# Side-chain chemistry at the interface between a minibinder and Gar1

A protein surface that mixes exposed leucines with arginines, a glutamate and a tyrosine poses a chemical problem: a partner must cover the nonpolar groups without stripping water from polar groups that it cannot compensate. The site considered here is such a surface, formed by strands and an adjoining loop of the H/ACA RNA-protein complex protein Gar1 from Ferroplasmaceae. The binder is a helical miniprotein of 78 residues.

The target sequence, which may represent a single domain, is: MKYECQIVHKRNNEILIRINNCLNLHGKIYDSNEKAIGRITRILGPVSNPYALAYLASVDYSPEKVYVKC

The starting binder sequence is: DNSKDFIFQFINILAEYKEKAITEKGAKALVNAFKERLGMSFDDIRALFRIMFDELAKMEKFRNSKFLDKFGDWLESQ

The predicted pose of the binder on its target:
Amino acid sequence: MKYECQIVHKRNNEILIRINNCLNLHGKIYDSNEKAIGRITRILGPVSNPYALAYLASVDYSPEKVYVKC
Amino acid sequence: DNSKDFIFQFINILAEYKEKAITEKGAKALVNAFKERLGMSFDDIRALFRIMFDELAKMEKFRNSKFLDKFGDWLESQ
């Protein structure tokens, strides 16, 4: 299933996103058109309050929203 | 509610150590606090601090403080 994640911070090719309700997180992140735009590099925080750091495939990506597959 | 949020806790621990972590001894203590209290690896700490630096620098509790620069420089030198 695809879930919208709020972008907390973005810096160059890296973004910090808040993950909610995702029991089987897949390793890619997507834009609103289901285009794969990057990959998750680390998961931070407890299971109940997880965040992800992700690496964007291009510095030109500036999505307002990102999506993960669970 | 917000006091239990992982990012909020990260910021609060930074603020707790801002006067100590301008030295290497204090920086190591701060890293240990993140490891013990938040379960973060050194690489997690460095990566999260790096991405959050500009927002941290805007916060009143870190304004006009050499802590962010000193701790950041030390993290990147490791």

All structures and changes in binding described here are computed from predicted interfaces, and none is measured. Each variant is made from, and compared with, the best design up to that point, called the working design.

## The loop before helix 1

The first replacement, p.Asp5Met, alters a binder loop residue that forms a salt bridge with target Arg18, hydrogen-bonds to target Asn49 and Tyr51, and rests against that tyrosine. It is predicted to be unfavorable for binding. The methionine retains only a packing contact with target Arg18, although binder Ile51 gains a backbone hydrogen bond to target His9. The likely cost is the polar network, which a thioether cannot sustain.

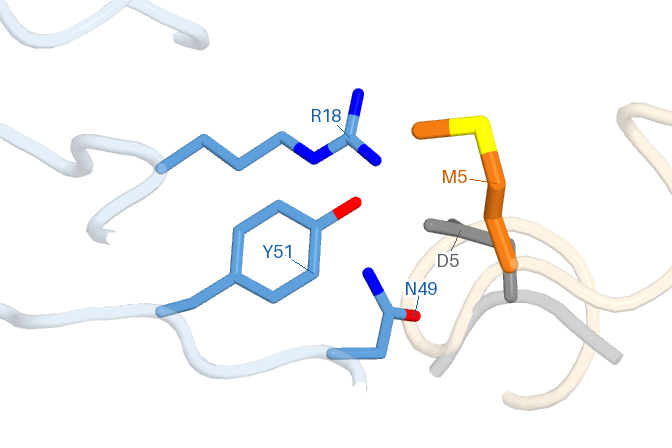
The p.Asp5Met replacement beside target Arg18, Asn49 and Tyr51, with the old side chain in gray, the new one in orange and target residues in blue. These views use one predicted model apiece and draw its polar contacts as dashes; only those that persist from model to model count as bonds in the text.

The variant p.Asp5Ile exchanges the same aspartate, with its salt bridge and hydrogen bonds, for a branched hydrocarbon. If it is made, the binder is expected to bind the target less well. Isoleucine only grazes target Asn49 and Tyr51, while binder Phe6 loses its backbone hydrogen bond to target Asn49 and binder Ile51 parts from target Leu16. Nonpolar bulk again seems a poor substitute for the carboxylate, and Asp5 stays.

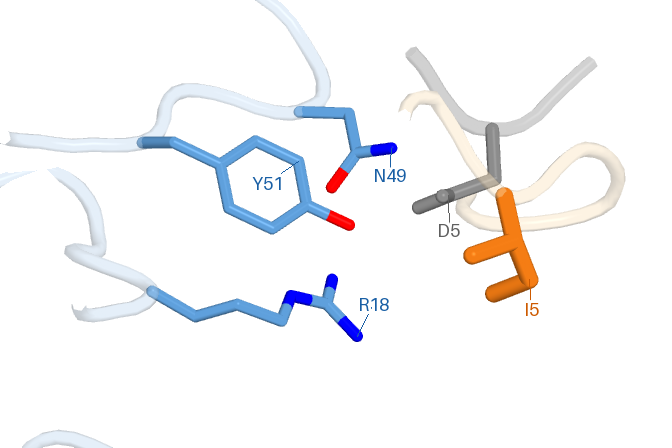
The p.Asp5Ile replacement with target Arg18, Asn49 and Tyr51.

## Helix 3 and the target's strands

In helix 3, p.Asp43Tyr alters a residue in marginal contact with target Arg42. This replacement in the binder is predicted to leave binding as it is. The tyrosine finds no lasting partner, and contacts shift in both directions elsewhere: binder Ile7 reaches target Leu16, for example, while binder Phe6 loses target Pro46 and Asn49. The position probably lies too far out to matter much, and the change is not kept.

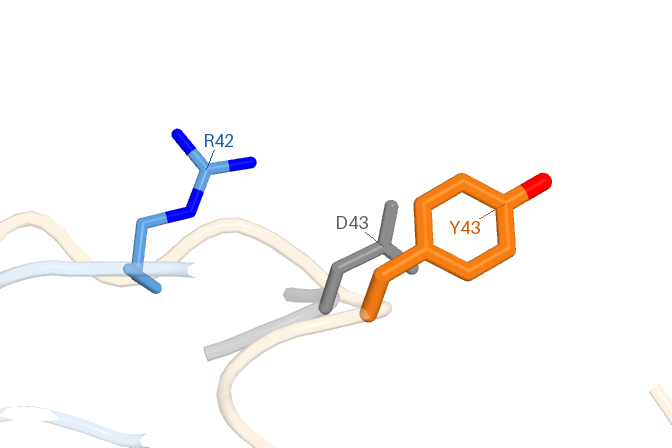
The p.Asp43Tyr replacement near target Arg42.

Binder Leu48 lies against target Leu16 and Leu44, and p.Leu48Tyr puts a phenolic ring in its place. The replacement is predicted to be strongly unfavorable. The variant cannot be placed reliably on the target, so its contacts are unknown. A plausible inference is that the space between the target leucines cannot accept a longer, rigid side chain with a polar tip.

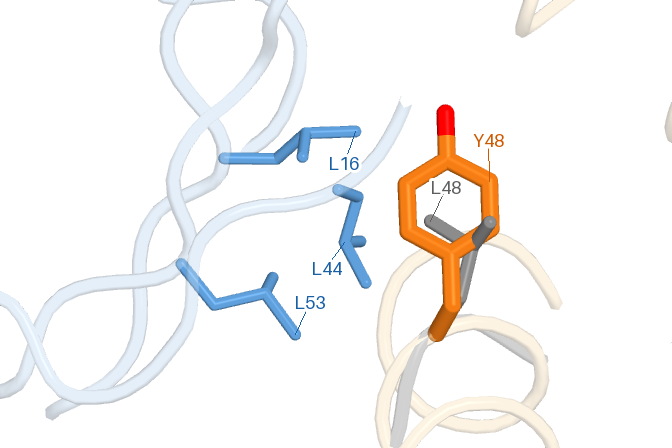
The p.Leu48Tyr variant laid onto the earlier design's pose, with target Leu16, Leu44 and Leu53.

One turn earlier, p.Asp44Asn removes the charge from a binder residue that forms a salt bridge with target Arg42 and touches target Leu44. With this change, the binder is predicted to bind better. Asparagine keeps the leucine contact and meets the arginine through a hydrogen bond. A neutral amide may be cheaper to bury beside a hydrophobic group than a carboxylate is, enough to outweigh the lost ion pair. This variant becomes the working design.

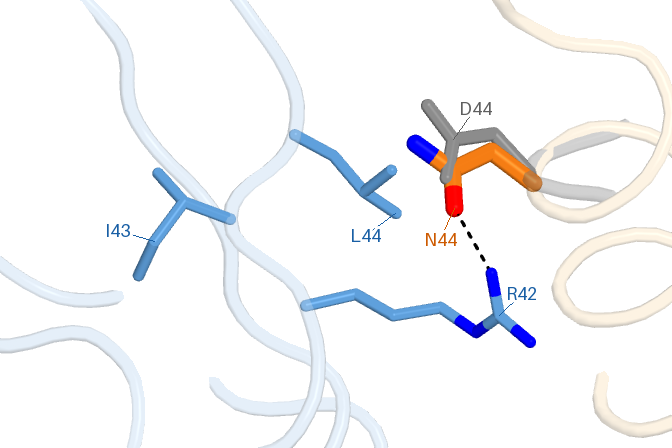
The p.Asp44Asn replacement with target Arg42, Ile43 and Leu44.

The next variant combines p.Ile7Leu in helix 1 with p.Ile51Val in helix 3. Binder Ile7 touches target Leu16 and Tyr51, and binder Ile51 touches target Glu14, Ile15, Leu16 and Leu53. Together, these replacements strengthen the modelled binding. Leu7 keeps the same partners, Val51 retains only target Glu14 and Leu53, and binder Met52 now reaches target Leu16. The smaller valine may let the helix settle more comfortably, but neither replacement can be credited alone. Both are carried forward.

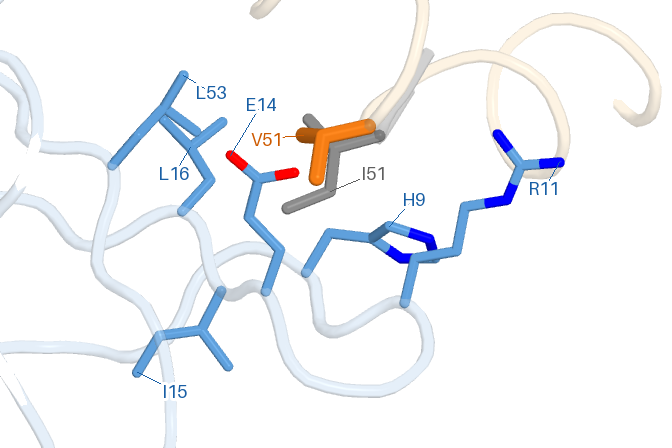
The p.Ile51Val replacement among target His9, Arg11, Glu14, Ile15, Leu16 and Leu53.

## Around target Tyr51 and Arg11

Binder Phe6 covers target Leu44, Gly45, Pro46 and Tyr51 and makes a backbone hydrogen bond to target Asn49; p.Phe6His substitutes a smaller, polar ring. This is predicted to be highly unfavorable for binding. Histidine hydrogen-bonds to target Tyr51 but loses target Leu44 and Asn49, and binder Asp5 lets go of the tyrosine. The patch appears to need a broad nonpolar face, for which the new hydrogen bond does not compensate.

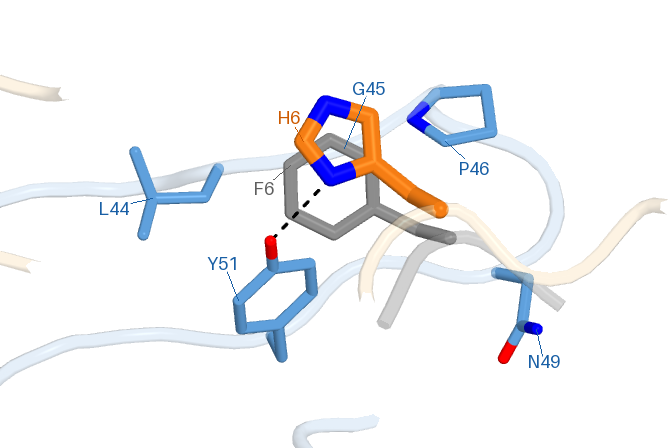
The p.Phe6His replacement with target Leu44, Gly45, Pro46, Asn49 and Tyr51.

The replacement p.Asp5Val returns to the binder's loop aspartate, which in the present working design hydrogen-bonds to target Asn49 and Tyr51 and leans on the latter. If it is made, the binder is expected to bind far worse. Valine makes no persistent contact, and binder Met52 leaves target Leu16, although binder Arg50 gains a salt bridge with target Glu14. As with methionine and isoleucine, the loss of polar anchoring is the probable cause.

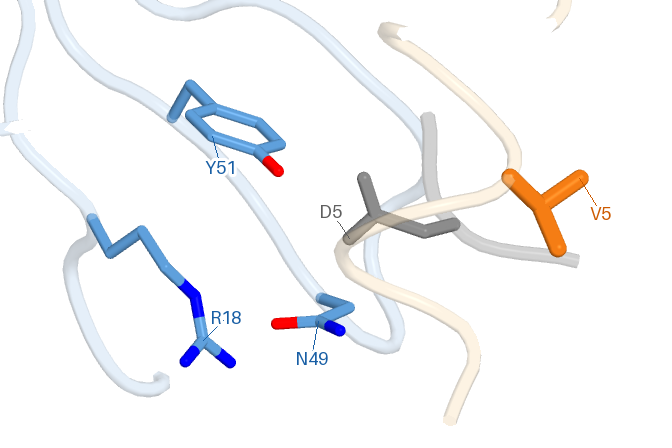
The p.Asp5Val replacement with target Arg18, Asn49 and Tyr51.

On helix 3, p.Phe53Ile changes a residue that only brushes target Arg11. This aromatic-to-aliphatic replacement in the binder is predicted to strengthen binding. Isoleucine settles against the arginine, and binder Arg50 forms a salt bridge with target Glu14. The more compact side chain may allow this edge of the helix to fit the target more closely. Ile53 joins the working design.

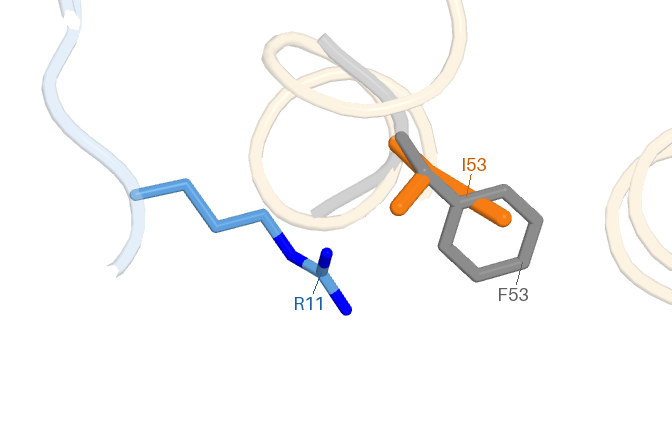
The p.Phe53Ile replacement beside target Arg11.

The pair p.Asp5Phe and p.Phe6Tyr alters both the aspartate that engages target Arg18, Asn49 and Tyr51 and the ring that covers target Leu44, Gly45, Pro46 and Tyr51. The combination is predicted to be very unfavorable, and it yields no dependable arrangement of the complex. Removal of the carboxylate is a reasonable suspect, given the other variants at binder position 5, but its effect cannot be separated from that of the hydroxyl added at position 6.

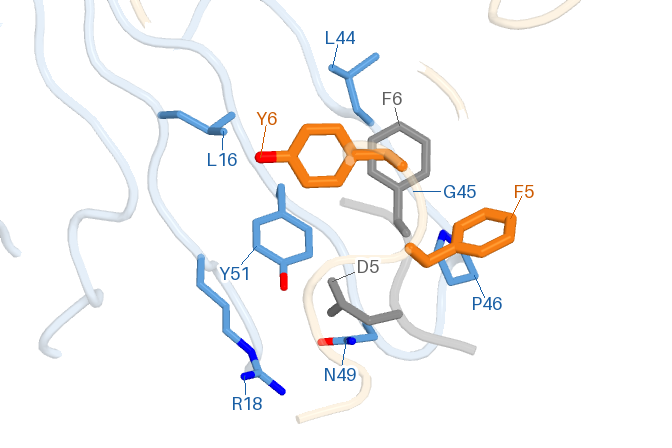
The p.Asp5Phe and p.Phe6Tyr replacements with target Leu16, Arg18, Leu44, Gly45, Pro46, Asn49 and Tyr51.

## Along the contact face of helix 3

Binder Ala47 sits against target Arg42, and p.Ala47Ile enlarges it. With this replacement, the binder is predicted to bind worse. Isoleucine keeps the arginine contact and reaches target Leu53, but binder Val51 loses that same leucine and binder Phe6 loses target Pro46. The added hydrocarbon seems to gain its contact at the expense of others, so alanine is retained.

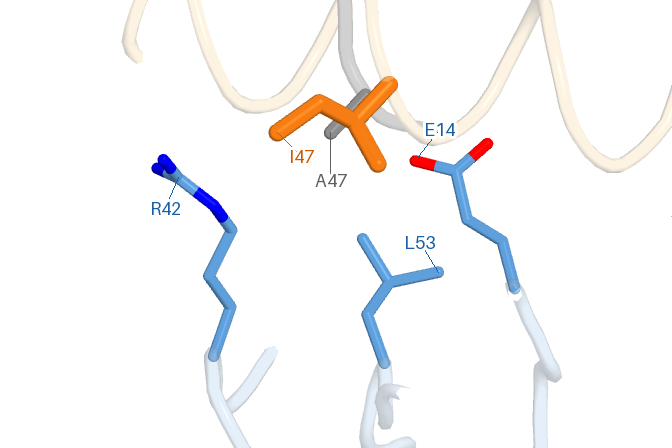
The p.Ala47Ile replacement with target Glu14, Arg42 and Leu53.

Farther along, p.Glu55Pro replaces a glutamate that rests on target His9. This proline in the binder strengthens the computed binding. It touches the same histidine, so the contacts do not explain the gain. Proline restricts the backbone and removes a charge, and either effect could contribute, although proline is usually disruptive within a helix. The replacement is carried forward.

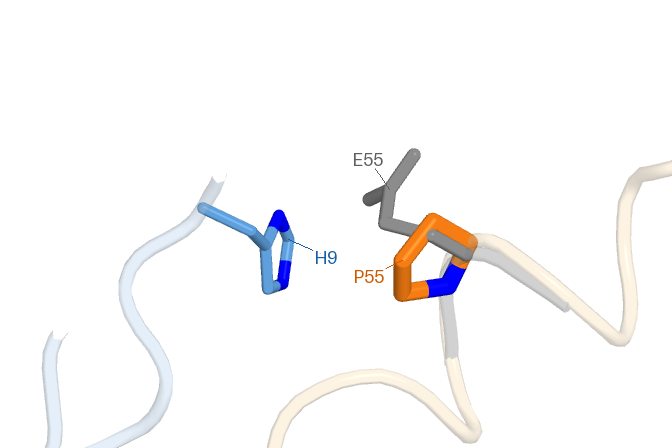
The p.Glu55Pro replacement beside target His9.

The variant p.Leu48Ala shortens the binder leucine that spans target Leu16 and Leu44. It is predicted to be unfavorable for binding. Alanine scarcely reaches target Leu44 and Leu53. Binder Asn44 and Val51 pick up contacts, but binder Phe6 and Leu7 lose target Pro46 and Leu16, respectively. Taken with the tyrosine variant, this suggests a space that leucine fills well and a methyl group leaves partly empty.

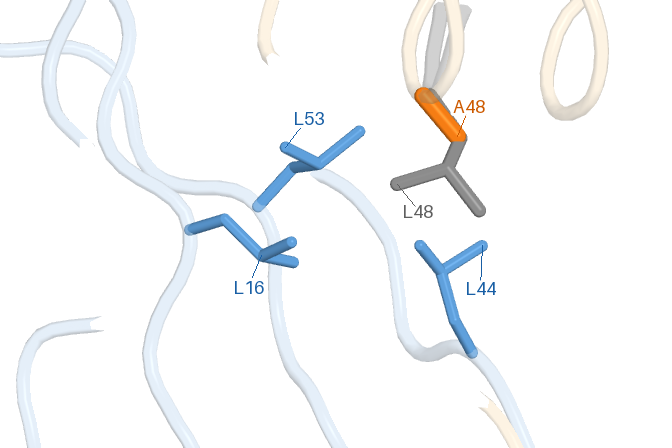
The p.Leu48Ala replacement with target Leu16, Leu44 and Leu53.

Binder Arg50, which forms a salt bridge with target Glu14, is the site of p.Arg50His. If this replacement is made, the binder is expected to bind about equally well. Histidine hydrogen-bonds to target Arg11 and Glu14 and lies against that arginine. These interactions apparently offset the lost ion pair, and the working design keeps Arg50.

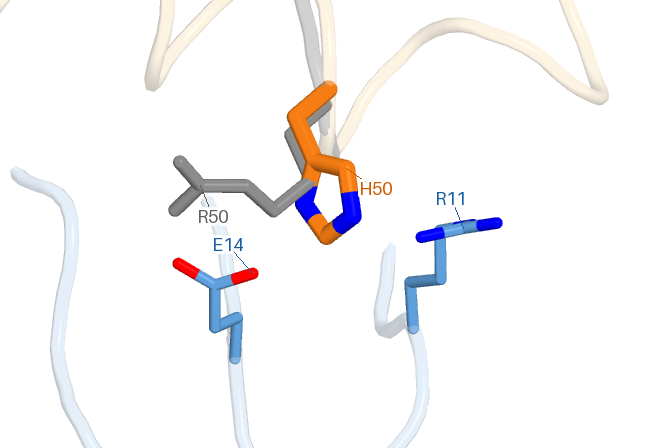
The p.Arg50His replacement with target Arg11 and Glu14.

## Across the loop and helices 1 and 3

Another variant joins p.Asp5Glu, which lengthens the acid facing target Arg18, Asn49 and Tyr51, with p.Leu48Glu, at the residue touching target Leu16 and Leu44. These two replacements in the binder are predicted to weaken binding greatly. No trustworthy model of the complex results. Burying a charge between leucines is probably costly, and the longer acid might also misalign the loop, but the pair does not show whether glutamate alone is tolerated at position 5.

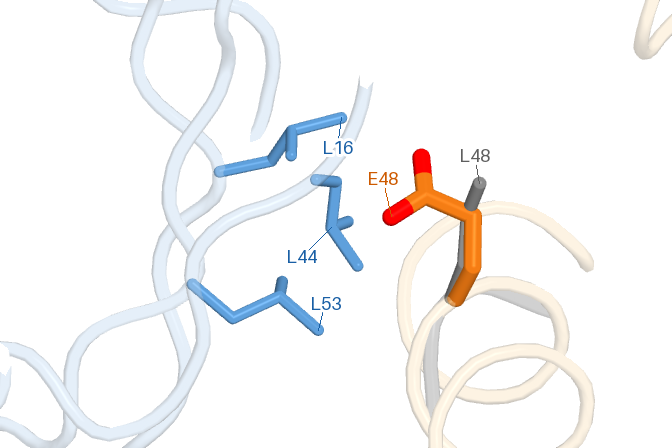
The p.Leu48Glu replacement, with the variant laid onto the earlier design's pose, beside target Leu16, Leu44 and Leu53.

In helix 1, p.Asn12Asp adds a charge at a binder residue with no sustained target contact. It is predicted to be neutral for binding. The aspartate likewise stays clear of the target, which presumably explains the indifference, and it is not adopted.

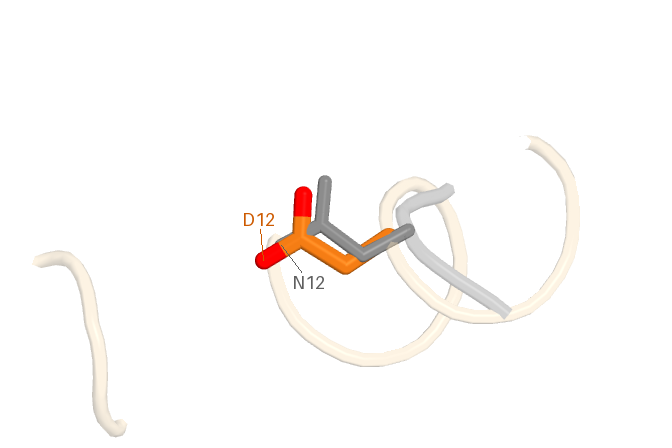
The p.Asn12Asp replacement, with no target residue close enough to be drawn.

Binder Val51 touches target Glu14 and Leu53, and p.Val51Trp exchanges its side chain for an indole. With this change, the binder is predicted to bind much worse. Tryptophan spreads over target His9, Arg11, Glu14, Ile15, Leu16 and Leu53, while the salt bridge from binder Arg50 to target Glu14 disappears. The wider contact probably reflects crowding: touching more of the target need not mean fitting it better.

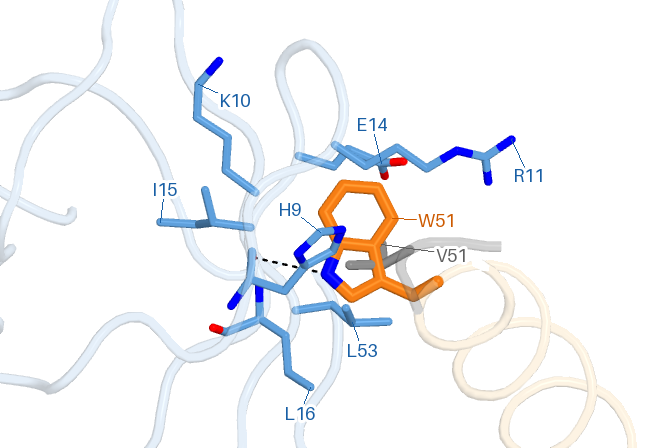
The p.Val51Trp replacement among target His9, Arg11, Glu14, Ile15, Leu16 and Leu53.

The replacement p.Ala47Asp puts an acid where the binder's methyl group meets target Arg42. It leaves predicted binding essentially as it is. Aspartate forms a salt bridge with that arginine but lies near the like charge of target Glu14. Binder Asn44 also loses its hydrogen bond to target Arg42, and binder Arg46 comes close to the same positive residue. The gain and the penalties seem to cancel, and Ala47 remains.

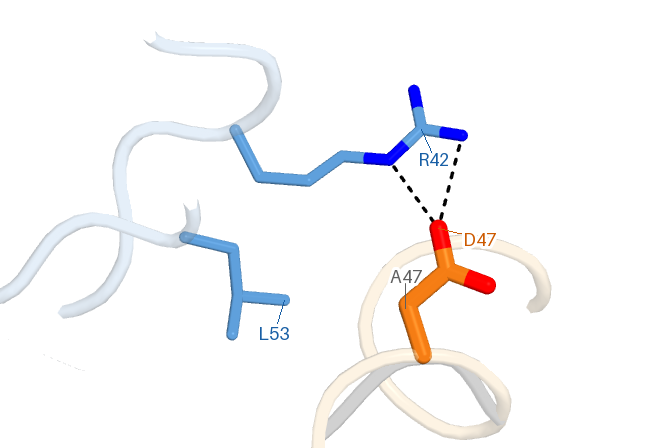
The p.Ala47Asp replacement with target Arg42 and Leu53.

## The interface as a whole

The best design of the series carries p.Ile7Leu, p.Asp44Asn, p.Ile51Val, p.Phe53Ile and p.Glu55Pro. It is predicted to bind far better than the starting design, and its interface is modelled with confidence.

Its sequence is: DNSKDFLFQFINILAEYKEKAITEKGAKALVNAFKERLGMSFDNIRALFRVMIDPLAKMEKFRNSKFLDKFGDWLESQ

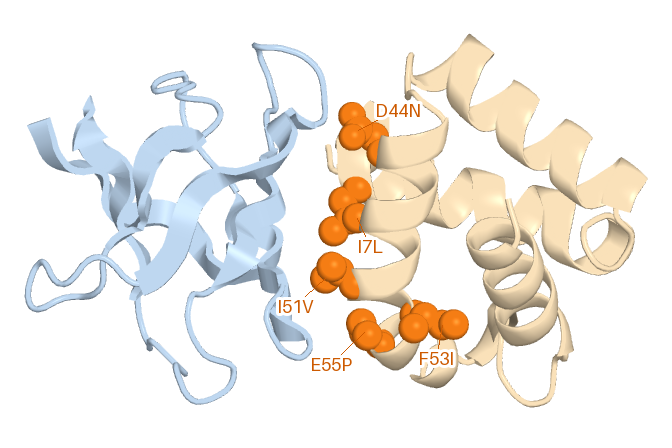
The whole final complex, with the target in pale blue, the binder in pale orange and the side chains that differ from the start as orange spheres.

The predictions favor an interface carried by binder positions 5, 6 and 48: an aspartate to engage target Arg18, Asn49 and Tyr51, a phenylalanine to cover the patch around target Gly45 and Pro46, and a leucine to fit between target Leu16 and Leu44. Around these, they favor a neutral amide at binder position 44, the combination of Leu7 with a small Val51, isoleucine at 53 beside target Arg11, and proline at 55. In the final model, binder Met52 adds packing against target Val8 and Leu16, and binder Asp54 pairs with target Arg11, although neither is varied. Either arginine or histidine at binder position 50 can serve target Glu14.

The predictions disfavor nonpolar residues at binder position 5, histidine at 6, a much smaller or larger side chain at 48, and added hydrophobic bulk at 47 or 51. On this surface, they favor a new contact or salt bridge only when it suits the side chains already around it.